# A nanobody against a self-incompatibility protein from Cornus florida

An asparagine sits at the heart of this site on the target, the self-incompatibility protein S1-like from Cornus florida, with a tryptophan, an arginine and a phenylalanine of the nanobody gathered around it. The structures and outcomes described here are computed predictions, plausible but not verified by measurement.

Target sequence: MNELLLVESIVIARVQVLMINDIPDLTPVTFHCQSQGRDLGVRNVPTNGPVEWYMDIYNTKNEAAYCDLRYRDLHGSLDIYETKRDYRTGRCRNNQCLWSVRKDGLYLYNKKADIYEFQFGWEVNQ

Starting nanobody: DVQLQESGGGLVQAGGSLRLSCAASGSISSFYSMGWWRQAPGKEREFVARILSDGSTLLADSVKGRFTISIDSAENTLALQMNRLKPEDTAVYYCFARRAGIYWGQGTQVTVSS

Here is the predicted structure of the unmutated complex.
Amino acid sequence: MNELLLVESIVIARVQVLMINDIPDLTPVTFHCQSQGRDLGVRNVPTNGPVEWYMDIYNTKNEAAYCDLRYRDLHGSLDIYETKRDYRTGRCRNNQCLWSVRKDGLYLYNKKADIYEFQFGWEVNQ
Amino acid sequence: DVQLQESGGGLVQAGGSLRLSCAASGSISSFYSMGWWRQAPGKEREFVARILSDGSTLLADSVKGRFTISIDSAENTLALQMNRLKPEDTAVYYCFARRAGIYWGQGTQVTVSS
Repeated sequence: MNELLLVESIVIARVQVLMINDIPDLTPVTFHCQSQGRDLGVRNVPTNGPVEWYMDIYNTKNEAAYCDLRYRDLHGSLDIYETKRDYRTGRCRNNQCLWSVRKDGLYLYNKKADIYEFQFGWEVNQ
Repeated sequence: DVQLQESGGGLVQAGGSLRLSCAASGSISSFYSMGWWRQAPGKEREFVARILSDGSTLLADSVKGRFTISIDSAENTLALQMNRLKPEDTAVYYCFARRAGIYWGQGTQVTVSS
């Protein structure tokens, strides 16, 4: 009976997720991301190319985005965004989660320090 | 934020040359890199060339030997010299600049007639 009361879901933020292939060669990085349950498809992204989308963040939900990245014989699988980790702690400030994909791993932009900080090292396939 | 404006596009016959320019708001020395992408009708954007703040360059295989990318610090502009143009070079050419994020110009049309 009391379950007829619905908690209203309100968008409390719109967050830009941007990942840039900063590897300085012509071999593309393959991105396969899923965001808020939606498969964003496979993208082969050449150097300096972006992968970008927006996430609506709700007061009633823990939103997430997951990516599998591949570059040559390297791969990385990680949560690129998660509301508890990134929104509620202020890790992605100004509603921007900016990632730099580099030869040695993935870096996240720290706006307060104005630097990219290492977050995730590649793993070897096979 | 950062504003980029391309110029120098147009119609040219195969074998001809064009020079594209990209003006940036603020100092070009503040960017990690600048470069060019292009998009032909019905195709995805593709990388053309980029230059780093230290002057090092990278060009797509399809344009090596024909295109040259450079920065003119005095004019605060990025340039793309395009020689021996081919019909397959026909596209909208977009300037980009890389800082924390990435910024794009509005694009300039290059049309190479056979």

Numbering is sequential along each chain and follows no antibody convention. The central asparagine is the target's Asn48. The rest of the site comprises strands bearing Leu18, Ile20, Gly49, Pro50, Tyr109 and Tyr116, and loops bearing Asp22, Pro24 to Leu26, Pro46 and Thr47. The binder covers the stretch from Pro46 to Pro50 with its framework residues Trp37, Phe47 and Trp104, while CDR2 faces the loops and CDR3 mainly the strands.

Every change is made in the binder. Each trial starts from, and is compared with, the best design so far, called the template.

## The target's loop from Asp22 to Leu26

Trial 1 changes Leu58 to Ile, Leu59 to Pro and Arg98 to Lys. In CDR2, Leu58 rests against the target's Asp25, Leu26 and Thr47, while Leu59 only grazes Leu26. In CDR3, Arg98 lies on the target's Ile20 and forms a salt bridge with Asp22. Under these changes, predicted binding is far worse, and the template stays. No reliable pose emerges, and this trial alone cannot divide the blame.

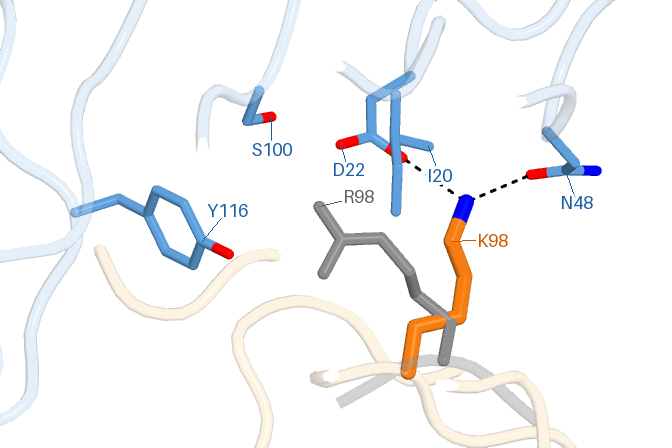
Arg98 to Lys, with the old side chain in gray, the new one in orange, and target residues including Ile20, Asp22 and Tyr116 in blue. Throughout, dashed lines are the polar contacts of just the one model drawn; some don't hold up in repeat predictions, and the text doesn't count them.

Trial 2 changes Leu58 to Ala, shortening the side chain that meets the target's Asp25, Leu26 and Thr47. Relative to the template, modelled binding deteriorates. Alanine keeps only a faint touch on Leu26, probably because a methyl group cannot span the two target loops as leucine does.

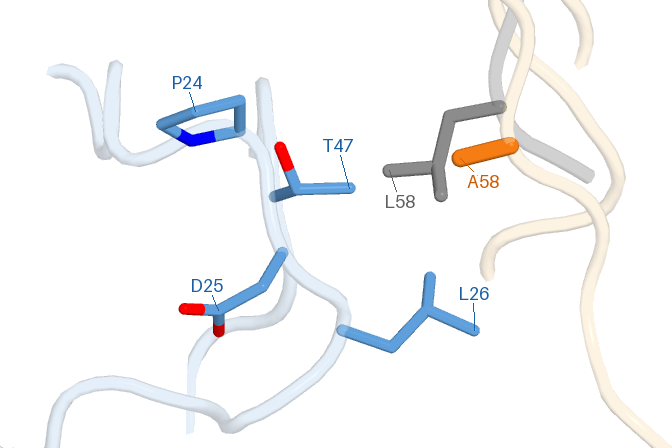
Leu58 to Ala, beside the target's Pro24, Asp25, Leu26 and Thr47.

Trial 3 changes Arg98 to Tyr, at the contact with the target's Ile20 and Asp22. In the prediction, this seems to strongly disfavor complex formation. The binder can no longer be placed with confidence. Tyrosine offers a nonpolar face but no positive charge for Asp22, which may be part of the cost.

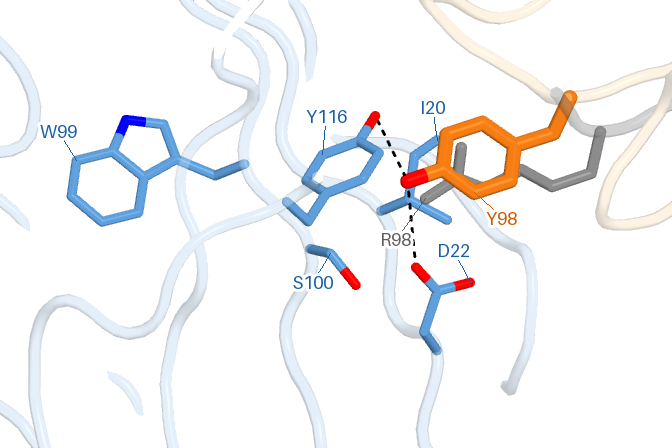
Arg98 to Tyr, near the target's Ile20, Asp22, Trp99 and Tyr116.

Trial 4 changes Leu58 to Pro, opposite the target's Asp25, Leu26 and Thr47. Under this change, computed binding is far worse. The pose is too uncertain to give contacts. Proline has less reach than leucine and also restricts the backbone, and either could matter in this template.

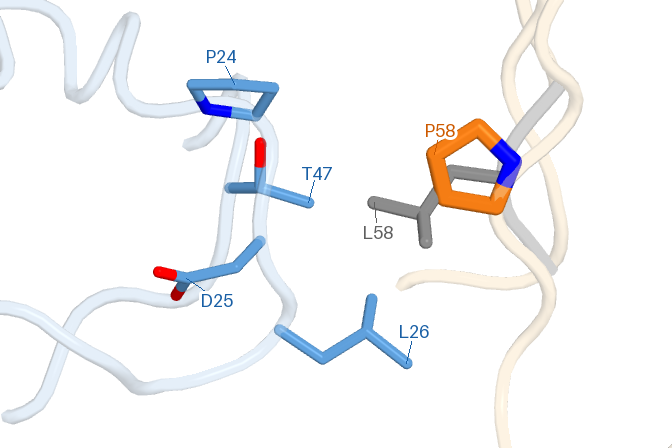
Leu58 to Pro, with the target's Pro24 to Leu26 and Thr47.

Trial 5 changes Leu58 to Gly, removing the side chain that lies on the target's Asp25, Leu26 and Thr47. Predicted binding deteriorates relative to the template. Glycine hardly reaches Leu26. Elsewhere, the binder's Ser33 gains a hydrogen bond to the target's Asn48, its Arg50 gains one to the backbone of target Pro24, and its Trp37 settles on target Pro50. These gains apparently do not repay the lost leucine packing.

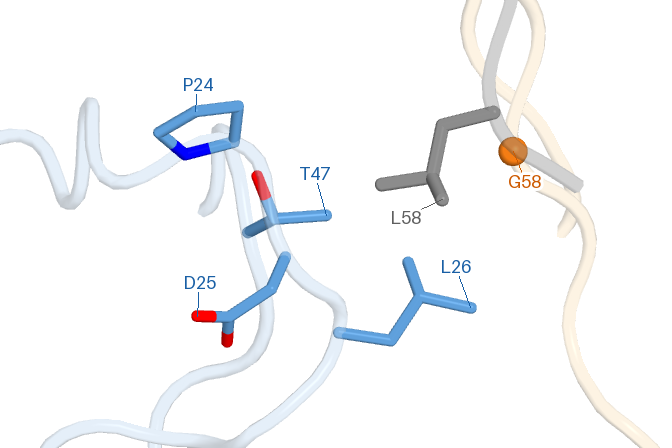
Leu58 to Gly, facing the target's Pro24, Asp25, Leu26 and Thr47.

Trial 6 changes Arg50 to Ile, Leu58 to His and Ala100 to Ile. Arg50 leans on the target's Asn48, and Leu58 on its Asp25, Leu26 and Thr47. Ala100, in CDR3, sits against the target's Tyr109 and makes a backbone hydrogen bond to Tyr116. The combination is predicted to strongly disfavor the complex. No dependable pose remains. A polar ring at 58 or added bulk at 100 could be responsible, but no change is isolated.

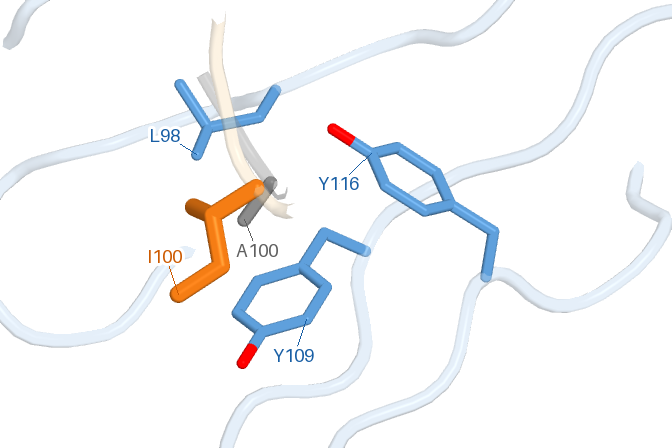
Ala100 to Ile, beside the target's Leu98, Tyr109 and Tyr116.

Trial 7 changes only Leu58 to Ile, against the target's Asp25, Leu26 and Thr47. With this change, expected binding is far worse. The model finds no convincing arrangement of the pair. The two residues match in size and are similarly hydrophobic, so shape is the likely cause: isoleucine branches next to the backbone, leucine one carbon farther out.

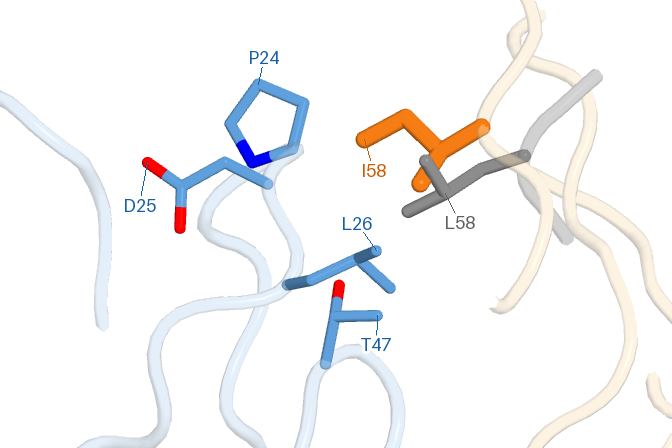
Leu58 to Ile, near the target's Pro24 to Leu26 and Thr47.

## The target's strands and neighboring loops

Trial 8, still built on the starting design, changes Arg98 to Phe, Ala100 to Asn and Ile102 to Glu, all in CDR3. On the target, Arg98 engages Ile20 and Asp22, Ala100 meets Tyr109 and Tyr116, and Ile102 covers Leu18 and Ile20. Relative to the template, modelled binding deteriorates sharply. New contacts cannot be assigned. Losing the salt bridge while bringing a carboxylate to a nonpolar patch is a plausible explanation, though the effects are not separated.

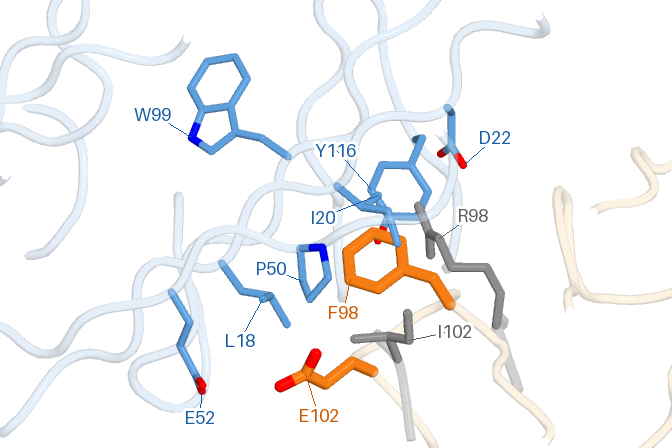
Arg98 to Phe and Ile102 to Glu, with target residues including Leu18, Ile20, Asp22 and Pro50.

Trial 9 changes Ile102 to Lys, over the target's Leu18 and Ile20. This seems to weigh heavily against complex formation in the model. No settled pose is found. The two target side chains are pure hydrocarbon, and probably cannot compensate a charged group for the water it would shed on binding.

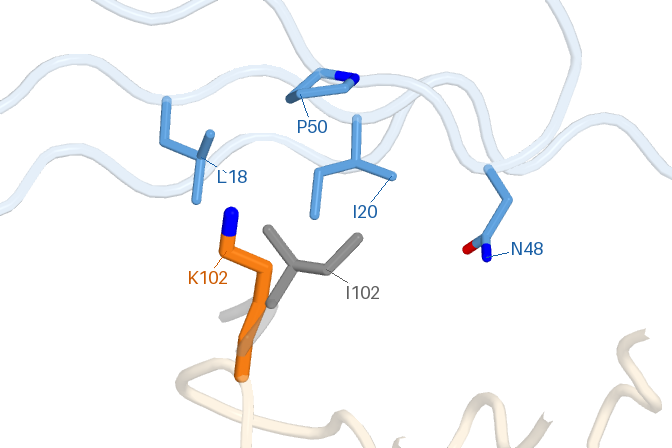
Ile102 to Lys, near the target's Leu18, Ile20, Asn48 and Pro50.

Trial 10 changes Leu58 to Ile, Leu59 to Trp and Ala100 to Phe. On the target, Leu58 contacts Asp25, Leu26 and Thr47, Leu59 brushes Leu26, and Ala100 meets Tyr109 and Tyr116. Under these changes, predicted binding is far worse. The placement of the binder is unreliable. Since isoleucine at 58 causes a large loss alone, little can be inferred about the two aromatic residues.

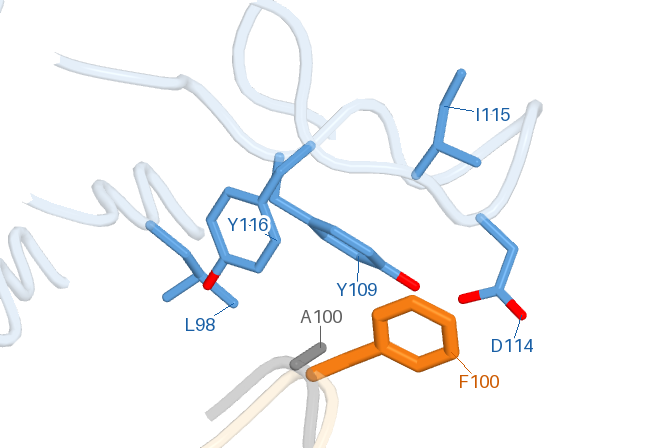
Ala100 to Phe, laid onto the template's pose, with target residues including Leu98, Tyr109 and Tyr116.

Trial 11 changes Leu58 to Met, Arg98 to Phe and Ile102 to Val. Leu58 lies on the target's Asp25, Leu26 and Thr47, Arg98 on its Ile20 and Asp22, and Ile102 on its Leu18 and Ile20. Computed binding falls far below that of the template. There is no trustworthy pose to inspect. Removal of the charge at 58 is a reasonable suspect, but methionine and valine may also contribute.

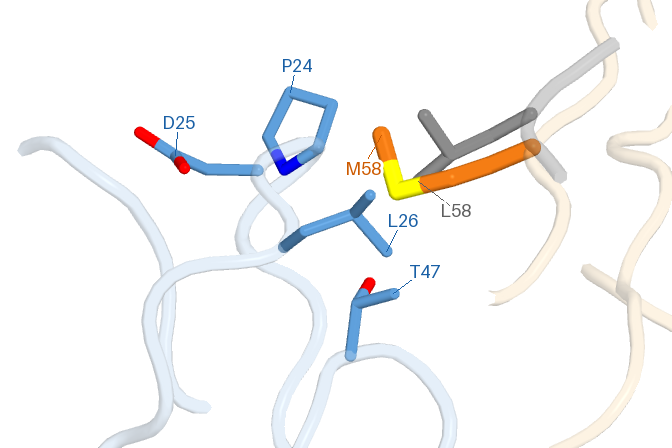
Leu58 to Met, beside the target's Pro24, Asp25, Leu26 and Thr47.

Trial 12 changes Leu58 to Phe, at the contact with the target's Asp25, Leu26 and Thr47. The change is predicted to strongly disfavor complex formation. The pose is left unresolved, perhaps because a rigid ring does not fit where leucine does. At this position, a mismatched shape appears to cost more than trimming to alanine or glycine.

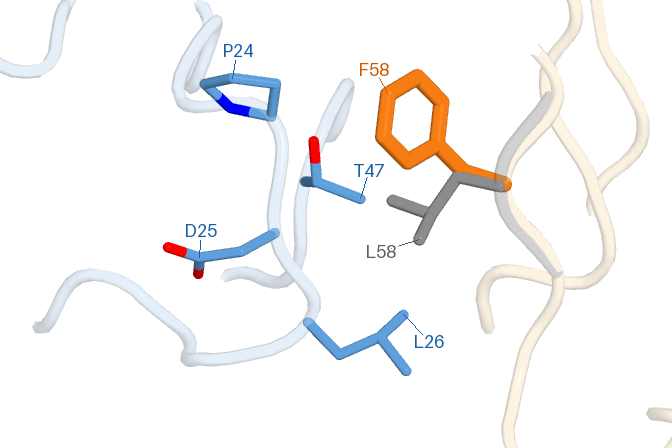
Leu58 to Phe, laid onto the template's pose, with the target's Pro24 to Leu26 and Thr47.

Trial 13 changes Ala100 to Arg. The alanine touches the target's Tyr109 and hydrogen-bonds through its backbone to Tyr116. Under this change, modelled binding is far worse. Arginine retains both interactions, so the contacts do not explain the loss. Confining a long, charged side chain here may carry a cost of its own.

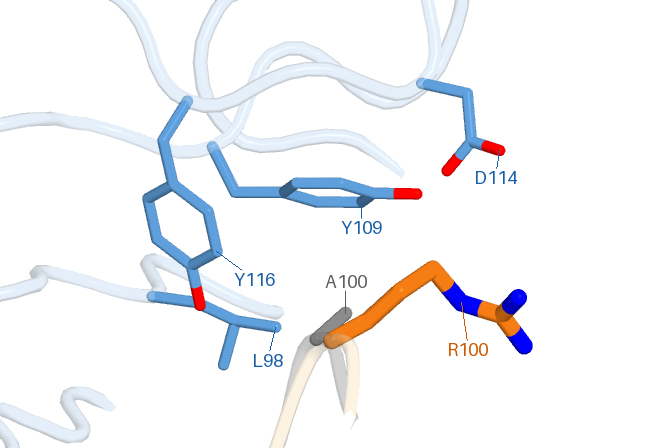
Ala100 to Arg, near the target's Leu98, Tyr109, Asp114 and Tyr116.

Trial 14 changes Leu59 to Val, where the binder only skims the target's Leu26. Predicted binding persists essentially unchanged, and the template keeps its leucine. Valine makes the same marginal contact, suggesting that this side chain contributes little to the interface.

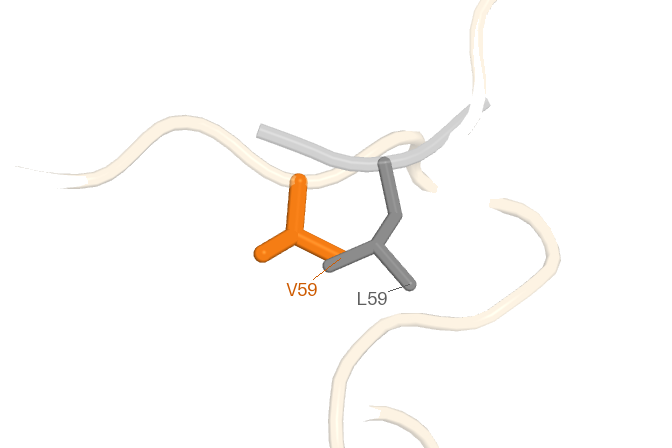
Leu59 to Val, with no target residue close enough to be drawn.

Trial 15 changes only Arg98 to Lys, at the target's Ile20 and Asp22. Relative to the template, this seems to strongly disfavor the modelled complex. No pose is well supported. Positive charge alone appears insufficient: arginine reaches farther, and its flat guanidinium group can offer a carboxylate paired hydrogen bonds that neither lysine nor tyrosine reproduces.

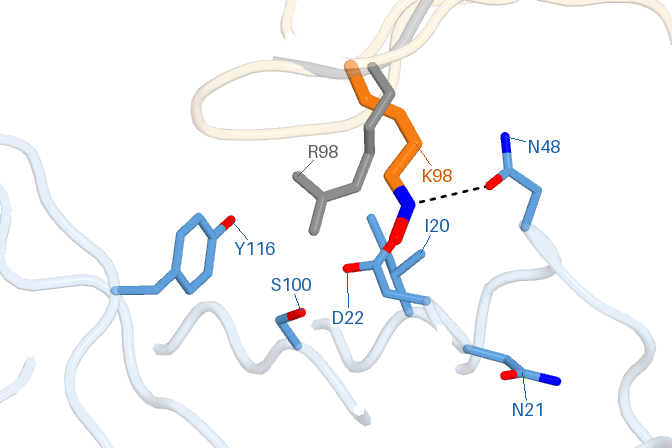
Arg98 to Lys, with target residues including Ile20, Asn21, Asp22 and Tyr116.

## Around the target's Asn48 and Tyr116

Trial 16 changes Ser33 to Val, Arg50 to Ser and Leu59 to Met. Ser33, in CDR1, lightly touches the target's Asn48, Arg50 presses against that same residue, and Leu59 grazes the target's Leu26. Under these changes, predicted binding is better, and all three enter the template.

Val33 and Ser50 make only glancing contact with the target's Asn48, as Met59 does with Leu26, but the binder's Leu58 now also reaches target Pro24. Removing the bulky arginine may let CDR2 settle closer to the loop, although no single change can be credited.

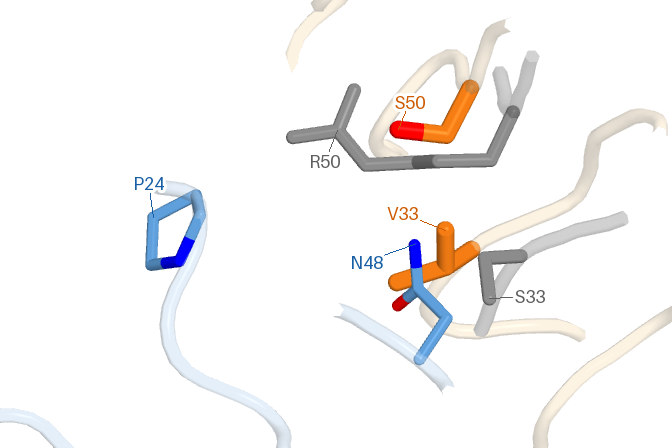
Arg50 to Ser and Ser33 to Val, with the target's Pro24 and Asn48.

Trial 17 changes Tyr32 to His, Met59 to Leu and Arg98 to Leu. In this template, Tyr32 of CDR1 rests on the target's Tyr116, and Met59 skims its Leu26. Arg98 holds the target's Ile20 and Asp22, and also lies against Tyr116 and hydrogen-bonds to it. Computed binding deteriorates greatly. The binder has no reliable placement. Loss of the arginine fits the earlier single changes at 98, though its share here is uncertain.

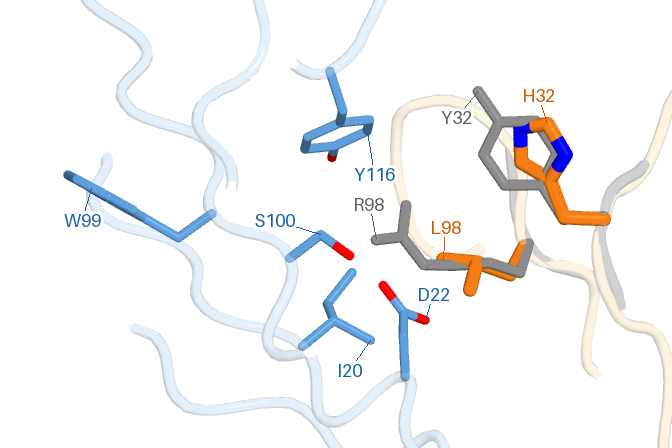
Arg98 to Leu and Tyr32 to His, laid onto the template's pose, with target residues including Ile20, Asp22 and Tyr116.

Trial 18 changes Tyr32 to Met, Leu58 to Pro and Met59 to Tyr. On the target, Tyr32 contacts Tyr116, Leu58 spans Pro24 to Leu26 and Thr47, and Met59 brushes Leu26. The set seems to disfavor complex formation in the prediction, and is not kept.

Met32 has no persistent contact, Pro58 retains only the target's Thr47, and Tyr59 scarcely meets Leu26. The binder's Ser50 gains a hydrogen bond to target Asn48, and its Ile102 picks up target Leu18, but the lost packing probably outweighs both. Proline at 58 permits a defined pose here, unlike in trial 4, so its effect may depend on its surroundings.

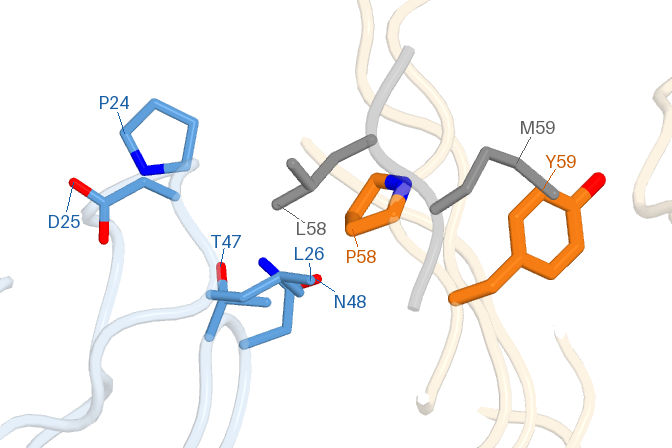
Leu58 to Pro and Met59 to Tyr, near the target's Pro24 to Leu26, Thr47 and Asn48.

Trial 19 changes Phe96 to Ser, replacing a CDR3 ring that lies against the target's Asn48. Under this change, predicted binding is better, and the serine is kept. Ser96 makes no lasting contact with the target, but the binder's Trp37 regains the contact with Asn48 that it has in the starting design, and its Ser50 hydrogen-bonds to the same residue. The benefit is probably indirect, with removal of the ring letting the polar amide settle among more suitable partners.

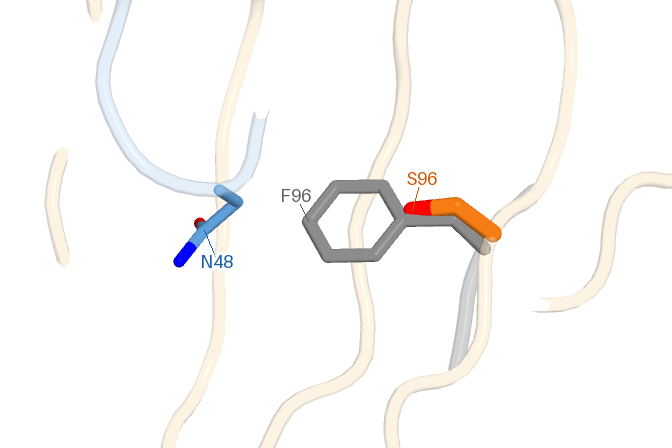
Phe96 to Ser, beside the target's Asn48.

## The whole interface

The best design overall carries Ser33 to Val, Arg50 to Ser, Leu59 to Met and Phe96 to Ser. It is predicted to bind far better than the starting nanobody, and its interface is modelled with confidence.

Final nanobody: DVQLQESGGGLVQAGGSLRLSCAASGSISSFYVMGWWRQAPGKEREFVASILSDGSTLMADSVKGRFTISIDSAENTLALQMNRLKPEDTAVYYCSARRAGIYWGQGTQVTVSS

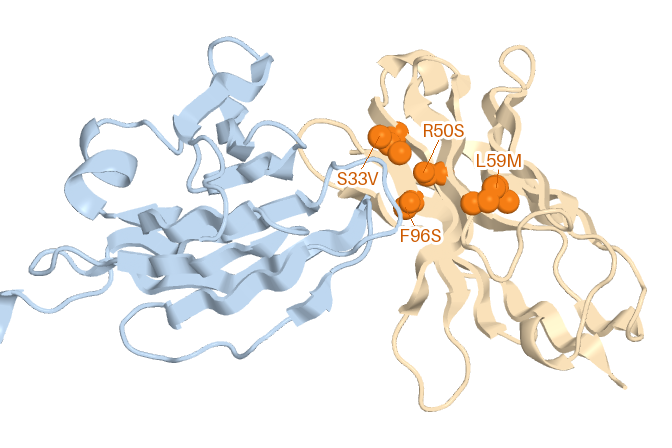
The whole final complex, with the target in pale blue, the binder in pale orange and the side chains that differ from the start as orange spheres.

The predictions favor a binder that keeps Leu58 against the target's Pro24 to Leu26 and Thr47, and Arg98 against its Ile20, Asp22 and Tyr116. Even the close relatives, isoleucine at 58 and lysine at 98, bring large predicted losses. They also favor a small Ala100 beside the target's Tyr109 and Tyr116 and a nonpolar Ile102 over its Ile20, though only a long, positively charged replacement is tested alone at each. The binder's Trp37, Phe47 and Trp104 supply aromatic packing and are never varied, while position 59 accepts leucine, valine or methionine.

Around the target's Asn48, the predictions favor less bulk: serine at binder position 96, and a hydrogen-bonding serine at 50, the latter supported only in combination with Val33 and Met59. They count against shortening or reshaping Leu58, replacing Arg98, and placing long, charged side chains at 100 or 102.